Antibody Fv variants against phytochrome C

The surface covered by this antibody Fv was a patch of helix, loop and strand on a domain of phytochrome C (UniProt P14714), where charged side chains lay among prolines and other nonpolar residues. All structures and shifts in binding described here were computed, and none was checked by experiment.

Target sequence: YLRHEVKDPEKAISFLQDLLHSSGLSEDQKRLLRTSVLCREQLAKVISDSDIEGIEEGYVELDCSEFGLQESLEAVVKQVMELSIERKVQISCDYPQEVSSMRLYGDNLRLQQILSETLLSSIRFTPALRGLCVSFKVIARIEAIGKRMKRVELEFRIIHPAPGLPEDLVREMFQPLRKGTSREGLGLHITQKLVKLMERGTLRYLRESEMSAFVILTEFPLI

Starting design: VH: QVQLVQSGAEVKKPGASVKVSCKASGYTFNSYSMHWVRQAPGQGLEWMGWISPYSGNTNYAQKVQGRVTMTADTSTSTAYMDLRSLRSDDTAVYYCARADYRRGMDVWGQGTTVTVSS VL: DIVMTQTPLSLSVTPGQPASISCKSSQSLLHSEGNTYLYWYLQKPGQPPQLLIYMVSNRFSGVPDRFSGSGSGTDFTLKISRVEAEDVGIYYCMQGTHWPYTFGQGTKVEIK

Predicted starting complex, target first:
């Protein structure tokens, strides 16, 4: 029976993934399935984060492991690609050369969640006009602490054409949650709280005459 | 050029209403909040409230709650402040100002003088 | 409502000399997300207010570097390193951390 009445989107996605996996897939289909599994894992984290009180008070523990930064950034771009194509908004990536070799210790899935949400918001609030682009820039500053201890300060800039986000969404992102907070505002507020959990994490939203930007600072041990 | 142009001076009697307009140009009207601030003669600044043209959400200062309605017309890029049941202590210059969450009220209108006298 | 208290309320300054204006809030202006929404405005005679300093210490575009803001928590200061004739007017601090937004009483700066 292929039609499935499921009230829980995660269960529906998991069911479809199991069905596809059992059907003898090509290599292209296997890549799509792996991407789908990563998206399901992100959705599961978002659903578990429905306990807003825990996030608001800072009780959420980061799940730290070793990860490659380049692979994480590529996963983020893939996670937002459907909306980028739908809205005809190009994504321009600008990473320094050393990103390709960086291995970090931290919560990879939360980093991807933060970057995906800010990219999605930037794409969503870019006018549907020809030639418009969202810029995803990474700036890395390596800091040596002691003889073998290295850390990297990462600055992520997600730049989109003016005017950017409506002001009340920006306020919802930074102010305590209230009854009537929009769905978009809730997602951005959770993202802001997750950035604060990161080491030296800050999130800013800048509005300039030609462009607006999310600016995210965080720090990781280098491995 | 970002600009806010307000409607002209008003003279009203106690108990009447006044509606001040604020026409925006040079920026995307829906992307910024619009604030209203008043200044009685020889006095300081008093924040009255704000509206989001995007959502229509408002927030009013307690002193004017129940007497003020702030609206925005996105088709004309114009914000309005309607103050009812006027009293002599409502005599003031009324300013509109657009706001950004970091920079606050960064562009102001020229002001509208409202005089309430019997 | 957060009370914003400015001192002095009036200031007479010889051109080229420094000036300092204090602003104290009845509660901390540090927002739970980590920002402090404290602003300084100048109202020149016959003009609407204009933004000088946002978020404690950031100069708005076009504001001369002789203006500087500092402070934290409940205590904030605007400094003018060398007062010029064009700096005449009334200076207001404002807080945007708590609803409703509130202004200080104003500090009138004059040249003598």
């Amino acid at each position: 029976y292929l039609r499935h009445e499921v009230k829980d989107p995660e269960k529906a996605i998991s069911f479809l993934q199991d069905l596809l996996h059992s059907s003898g897939l090509s290599e292209d289909q296997k890549r799509l399935l792996r991407t789908s599994v990563l998206c399901r894992e992100q959705l599961a984290k978002v659903i578990s984060d429905s306990d807003i009180e825990g996030i608001e008070e800072g009780y959420v523990e980061l799940d730290c492991s070793e990860f490659g930064l380049q692979e994480s950034l590529e996963a983020v771009v893939k996670q937002v690609m459907e909306l980028s194509i739908e809205r005809k908004v190009q994504i321009s990536c600008d990473y320094p050369q050393e990103v390709s070799s960086m291995r970090l210790y931290g919560d990879n899935l939360r980093l991807q969640q933060i970057l995906s949400e800010t990219l999605l918001s930037s794409i969503r609030f870019t006018p549907a006009l020809r030639g418009l682009c969202v810029s995803f820039k990474v700036i890395a500053r390596i800091e040596a602490i002691g003889k073998r201890m290295k850390r990297v300060e990462l600055e992520f800039r997600i730049i989109h054409p003016a005017p950017g986000l409506p002001e009340d969404l920006v306020r919802e992102m930074f102010q305590p949650l209230r009854k009537g907070t929009s769905r978009e505002g809730l997602g951005l507020h959770i993202t802001q709280k997750l950035v604060k959990l990161m080491e030296r994490g800050t999130l800013r939203y800048l509005r300039e005459s030609e462009m607006s930007a999310f600016v995210i600072l965080t720090e990781f041990p280098l491995i | 050029q970002v600009q806010l142009v307000q409607s002209g001076a008003e003279v009203k009697k106690p108990g009447a209403s006044v509606k001040v307009s604020c026409k925006a140009s040079g920026y995307t009207f829906n992307s910024y909040s619009m604030h209203w601030v008043r200044q009685a003669p020889g006095q300081g600044l008093e924040w009255m409230g704000w509206i989001s043209p995007y959502s229509g959400n408002t927030n009013y200062a307690q002193k004017v709650q129940g007497r003020v309605t702030m609206t925005a017309d996105t088709s004309t890029s114009t914000a309005y402040m309607d103050l009812r049941s006027l009293r002599s202590d409502d005599t003031a210059v009324y300013y509109c100002a657009r706001a950004d969450y970091r920079r606050g009220m960064d562009v102001w209108g020229q002001g509208t003088t409202v005089t309430v006298s019997s | 409502d957060i009370v914003m208290t400015q001192t002095p309320l009036s200031l007479s300054v010889t051109p080229g000399q420094p000036a300092s204006i204090s602003c104290k809030s009845s509660q901390s202006l540090l927002h739970s997300e980590g920002n402090t929404y404290l602003y300084w405005y100048l109202q020149k005679p016959g003009q609407p207010p204009q933004l000088l300093i946002y978020m404690v210490s950031n100069r708005f575009s076009g504001v001369p570097d002789r203006f500087s803001g500092s402070g934290s928590g409940t205590d904030f200061t605007l400094k003018i390193s060398r007062v010029e004739a064009e700096d005449v007017g009334i200076y207001y601090c404002m807080q945007g951390t708590h609803w409703p937004y509130t202004f200080g009483q104003g500090t009138k700066v004059e040249i003598k």

Residues are numbered sequentially along each chain, not by an antibody scheme. Each round was built on and compared with the baseline, the best design up to that point.

For heavy-chain Y101L in round 1, predicted binding to the target was lower. The tyrosine, in CDR-H3, had rested against target Val170 and Phe174 while its backbone hydrogen-bonded to target Glu167. The leucine variant could not be placed reliably, perhaps because this nonpolar patch suited a broad ring better than a branched chain. The starting design remained the baseline.

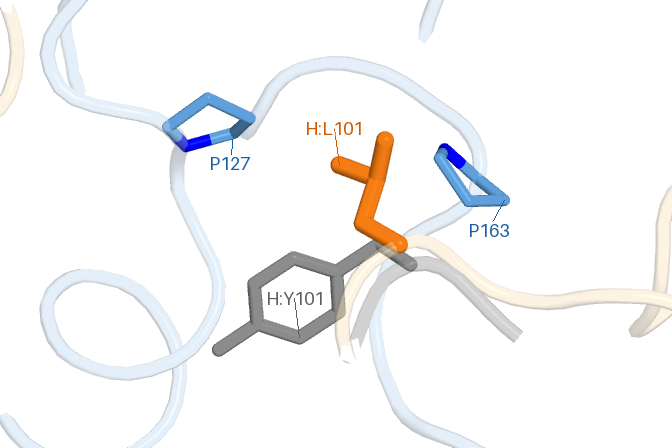
Heavy-chain Y101L, with the old binder laid onto the new pose, the old side chain in gray, the new one in orange, and target Pro127 and Pro163 in blue. Here and below, any dashes link polar atoms that lie close in one sampled model; only those that persist from model to model count as bonds in the text.

Relative to the baseline, heavy-chain R103Q in round 2 made the Fv a poorer predicted binder. This CDR-H3 arginine had hydrogen-bonded to the backbone of target Arg207. Glutamine is shorter and neutral, so reach or charge may have mattered, but its model was too uncertain to tell. Arginine stayed.

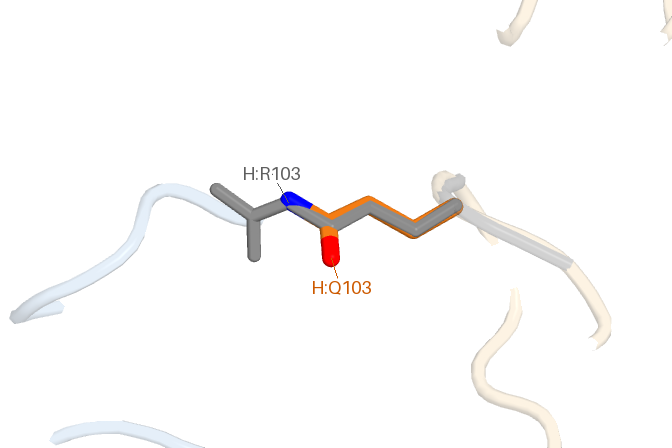
Heavy-chain R103Q, with the old binder laid onto the new pose and no target residue close enough to draw.

Predicted binding after heavy-chain S33G in round 3 was better than that of the baseline. The CDR-H1 serine had pressed against target Glu167, which glycine only grazed. Heavy-chain Trp50 now packed against Glu167 and hydrogen-bonded to it, and light-chain Trp99 met target Arg171. Backbone hydrogen bonds from heavy-chain Tyr101 to target Glu167 and from light-chain Glu33 to target Lys196 were lost. Removing the side chain may have let the tryptophans settle closer. The change was kept.

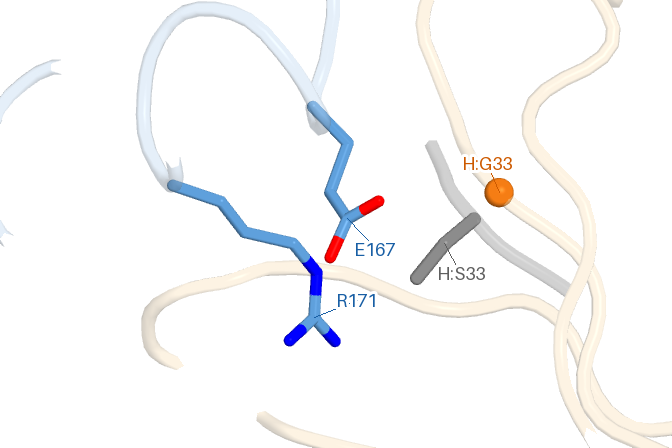
Heavy-chain S33G with target Glu167 and Arg171.

Round 4 introduced heavy-chain A99N, and binding was predicted to be severely compromised. The CDR-H3 alanine had made only glancing contact with target Glu167, and no dependable complex emerged with asparagine. The space there may have been too tight for an amide side chain. The change was dropped.

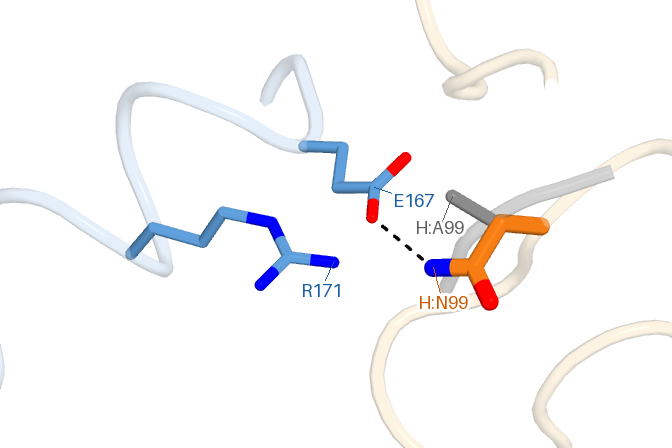
Heavy-chain A99N with target Glu167 and Arg171.

Round 5 examined heavy-chain A99S, and modelled binding was enhanced by it. Where alanine had hardly reached the target, serine hydrogen-bonded to target Glu167 and Arg171, although light-chain His31 lost contact with target Gln175. A hydroxyl adds a polar partner with little bulk, which could explain why serine suited a site that asparagine did not. Serine entered the baseline.

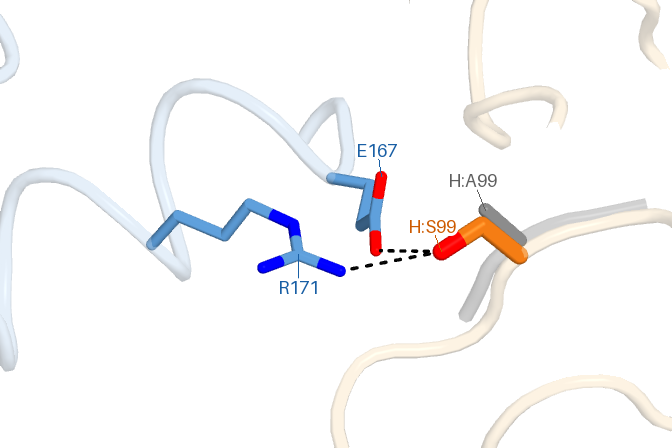
Heavy-chain A99S with target Glu167 and Arg171.

For heavy-chain R102W in round 6, computed binding was far lower. The CDR-H3 arginine had leaned on target Leu206, close to the like charge of target Arg204. Tryptophan removed that charge but gave no trustworthy pose, possibly because its large, rigid ring could not be accommodated. The baseline was unchanged.

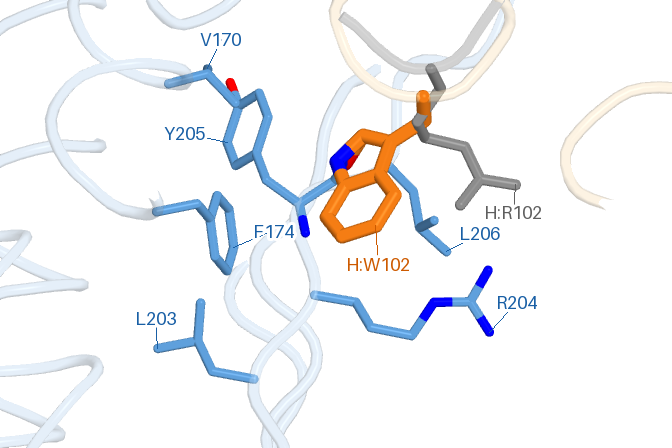
Heavy-chain R102W with target residues including Phe174, Arg204 and Leu206.

In round 7, heavy-chain W50E made the Fv a much poorer predicted binder than the baseline. The CDR-H2 tryptophan had hydrogen-bonded to target Glu167 and lain against both it and target Arg171. The variant had no reliable placement. Glutamate probably gave up the ring's packing and its hydrogen-bond donor while bringing negative charge toward the target's acidic Glu167 and Asp168. Tryptophan stayed.

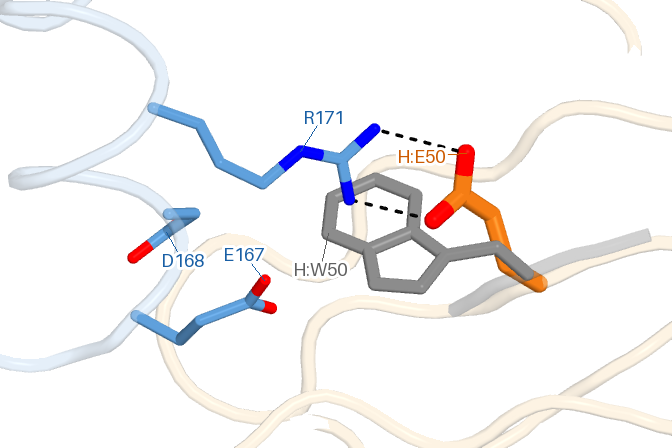
Heavy-chain W50E with target Glu167, Asp168 and Arg171.

Modelled binding after heavy-chain R102D in round 8 was better than the baseline's. Aspartate gave up the arginine's contact with target Leu206 and made no lasting contact of its own. Elsewhere, heavy-chain Asp100 packed against target Arg207 and light-chain His31 returned to target Gln175, while heavy-chain Trp50 lost its packing with target Glu167 and heavy-chain Ser99 its bond to target Arg171. A small acidic residue plausibly relieved the repulsion from target Arg204 without tryptophan's bulk. It was carried forward.

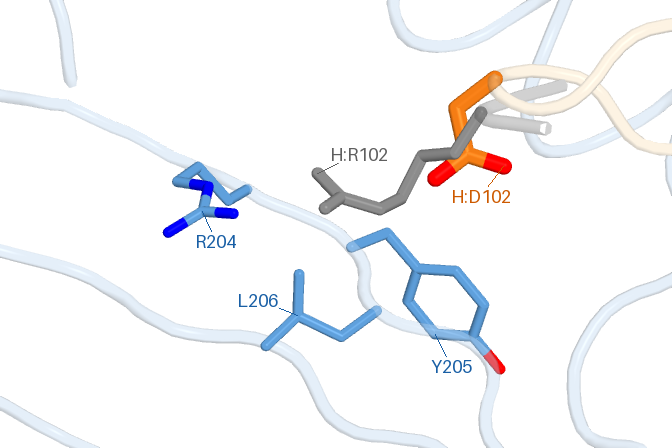
Heavy-chain R102D with target Arg204, Tyr205 and Leu206.

With heavy-chain D100Y/light-chain M55Q in round 9, predicted binding was probably compromised. The CDR-H3 aspartate had formed a salt bridge with target Arg207. Tyrosine instead hydrogen-bonded to the backbone of target Leu165 and spread across target Leu165, Glu167, Val170, Tyr205 and Arg207. Heavy-chain Tyr32 and Tyr101 gained hydrogen bonds, but heavy-chain Arg103 lost its bond to the target backbone. Light-chain position 55, in CDR-L2, had no stable contact before or after. The wider packing may not have repaid the lost salt bridge, though neither change was tested alone. Both were dropped.

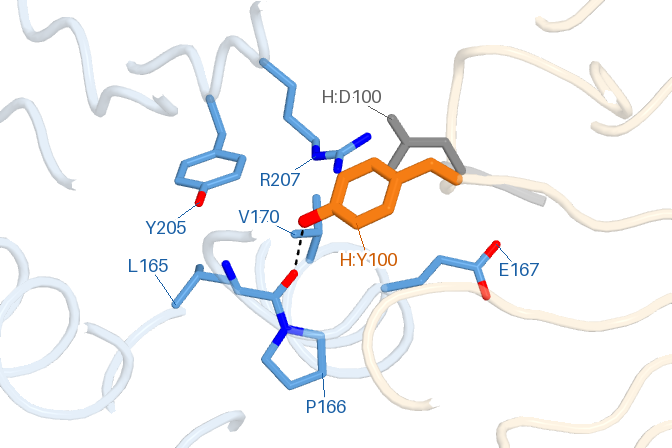
Heavy-chain D100Y with target residues including Leu165, Tyr205 and Arg207.

Round 10 examined heavy-chain T28E/D100N, and computed binding was diminished by the pair. In CDR-H1, glutamate touched target Pro163 as threonine had. Asparagine made a hydrogen bond to target Arg207 in place of the aspartate's salt bridge and packing. Among other shifts, heavy-chain Tyr32 moved from target Arg207 to Pro163. The result again suggested that negative charge opposite Arg207 was useful, but T28E may have contributed. Neither change was kept.

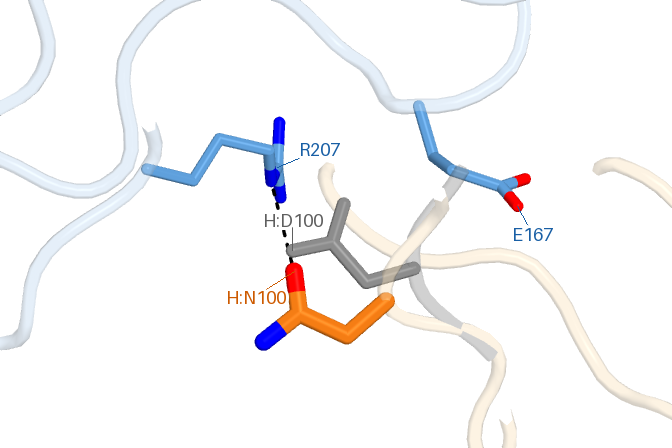
Heavy-chain D100N with target Glu167 and Arg207.

For heavy-chain N30T/light-chain M55E in round 11, predicted binding was slightly higher. The CDR-H1 threonine only brushed target Pro166, like the asparagine before it, and neither light-chain residue held a steady contact. The contacts did not explain the small gain, which could not be assigned to either change. Both joined the baseline.

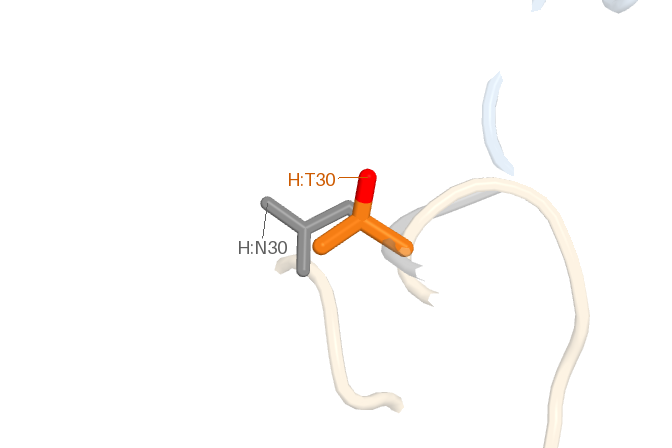
Heavy-chain N30T, with no target residue close enough to draw.

Relative to that baseline, heavy-chain W50N/light-chain E33M in round 12 made the Fv a far poorer predicted binder. The tryptophan had hydrogen-bonded to target Glu167 and covered target Asp168 and Arg171. The CDR-L1 glutamate had rested on target Phe174, with its backbone bonded to target Lys196. The new complex could not be modelled with confidence. Loss of the tryptophan was a plausible cause given round 7, but the effects of the two changes could not be separated. Both were discarded.

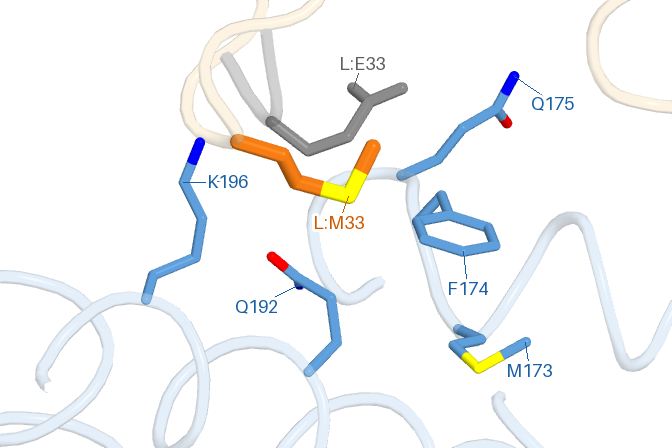
Light-chain E33M with target residues including Phe174, Gln192 and Lys196.

Computed binding after light-chain W99Y in round 13 was far worse than the baseline's. The CDR-L3 tryptophan had packed against target Arg171, whereas tyrosine hydrogen-bonded to it. New polar contacts included a salt bridge from light-chain Glu55 to target Arg204, but heavy-chain Thr28 came away from target Pro163 and heavy-chain Trp50 from target Asp168. The lost packing apparently outweighed the added polar bonds. Tryptophan was retained.

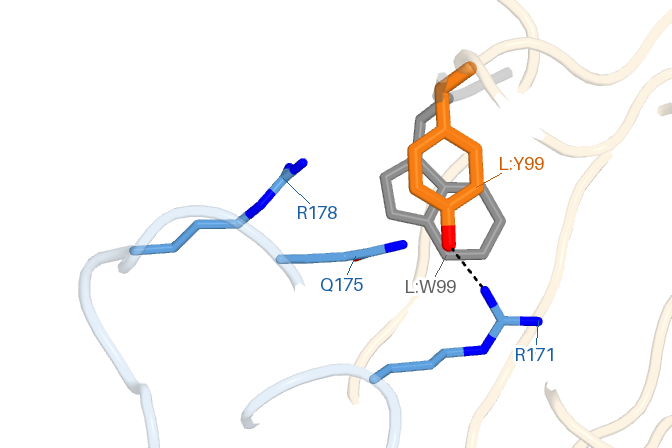
Light-chain W99Y with target Arg171, Gln175 and Arg178.

With heavy-chain Y101D in round 14, binding was expected to be badly compromised. The tyrosine had lain across target Val170, Arg171 and Phe174, and the aspartate variant found no convincing pose. Together with the leucine result, this suggested that the site favored a large ring and was particularly unsuited to a short, charged side chain. The change was not kept.

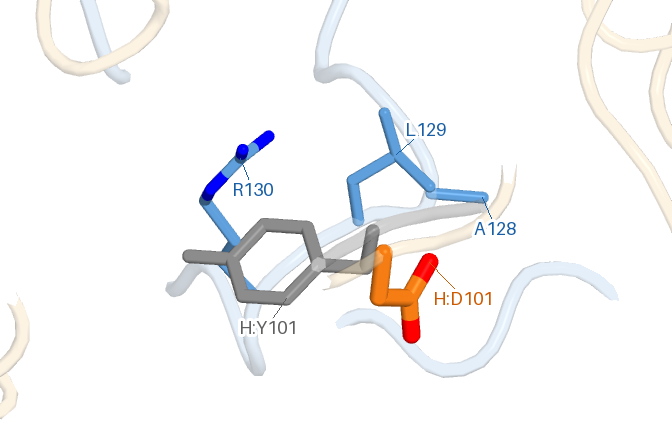
Heavy-chain Y101D, with the old binder laid onto the new pose and target Ala128, Leu129 and Arg130 drawn.

The best design overall was the one from round 11, carrying heavy-chain N30T/S33G/A99S/R102D and light-chain M55E. Its predicted binding was far better than that of the start, and its interface was modelled with confidence.

Final design: VH: QVQLVQSGAEVKKPGASVKVSCKASGYTFTSYGMHWVRQAPGQGLEWMGWISPYSGNTNYAQKVQGRVTMTADTSTSTAYMDLRSLRSDDTAVYYCARSDYDRGMDVWGQGTTVTVSS VL: DIVMTQTPLSLSVTPGQPASISCKSSQSLLHSEGNTYLYWYLQKPGQPPQLLIYEVSNRFSGVPDRFSGSGSGTDFTLKISRVEAEDVGIYYCMQGTHWPYTFGQGTKVEIK

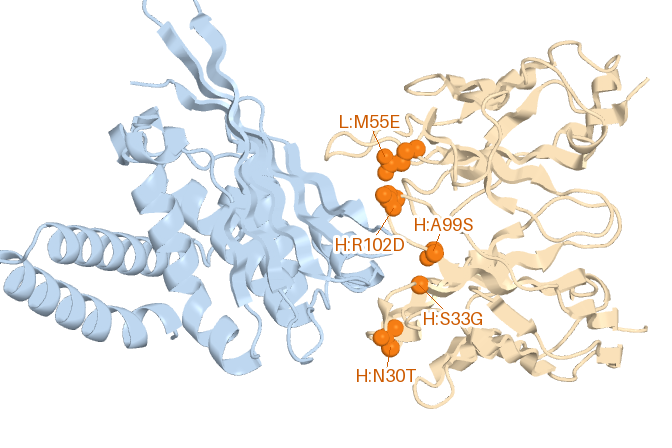
The whole final complex, with the target in pale blue, the binder in pale orange and the side chains that differ from the start as orange spheres.

Against this target, the predictions favored large aromatic side chains around the helix running from Glu167 to Phe174: heavy-chain Trp50 at target Glu167, Asp168 and Arg171, heavy-chain Tyr101 over target Val170 and Phe174, and light-chain Trp99 against target Arg171. Close to target Glu167 they preferred small residues, with glycine at heavy-chain 33 and a hydrogen-bonding serine at heavy-chain 99. Along the target's strand they favored complementary charge, with heavy-chain Asp102 near Arg204, heavy-chain Arg103 reaching the Arg207 backbone and Glu208, and, less certainly, heavy-chain Asp100 paired with Arg207. They weighed against shrinking those aromatics or replacing them with acids, against asparagine at heavy-chain 99, and against bulk or positive charge at heavy-chain 102. Added contacts alone did not ensure better predicted binding when existing packing or a salt bridge was given up for them.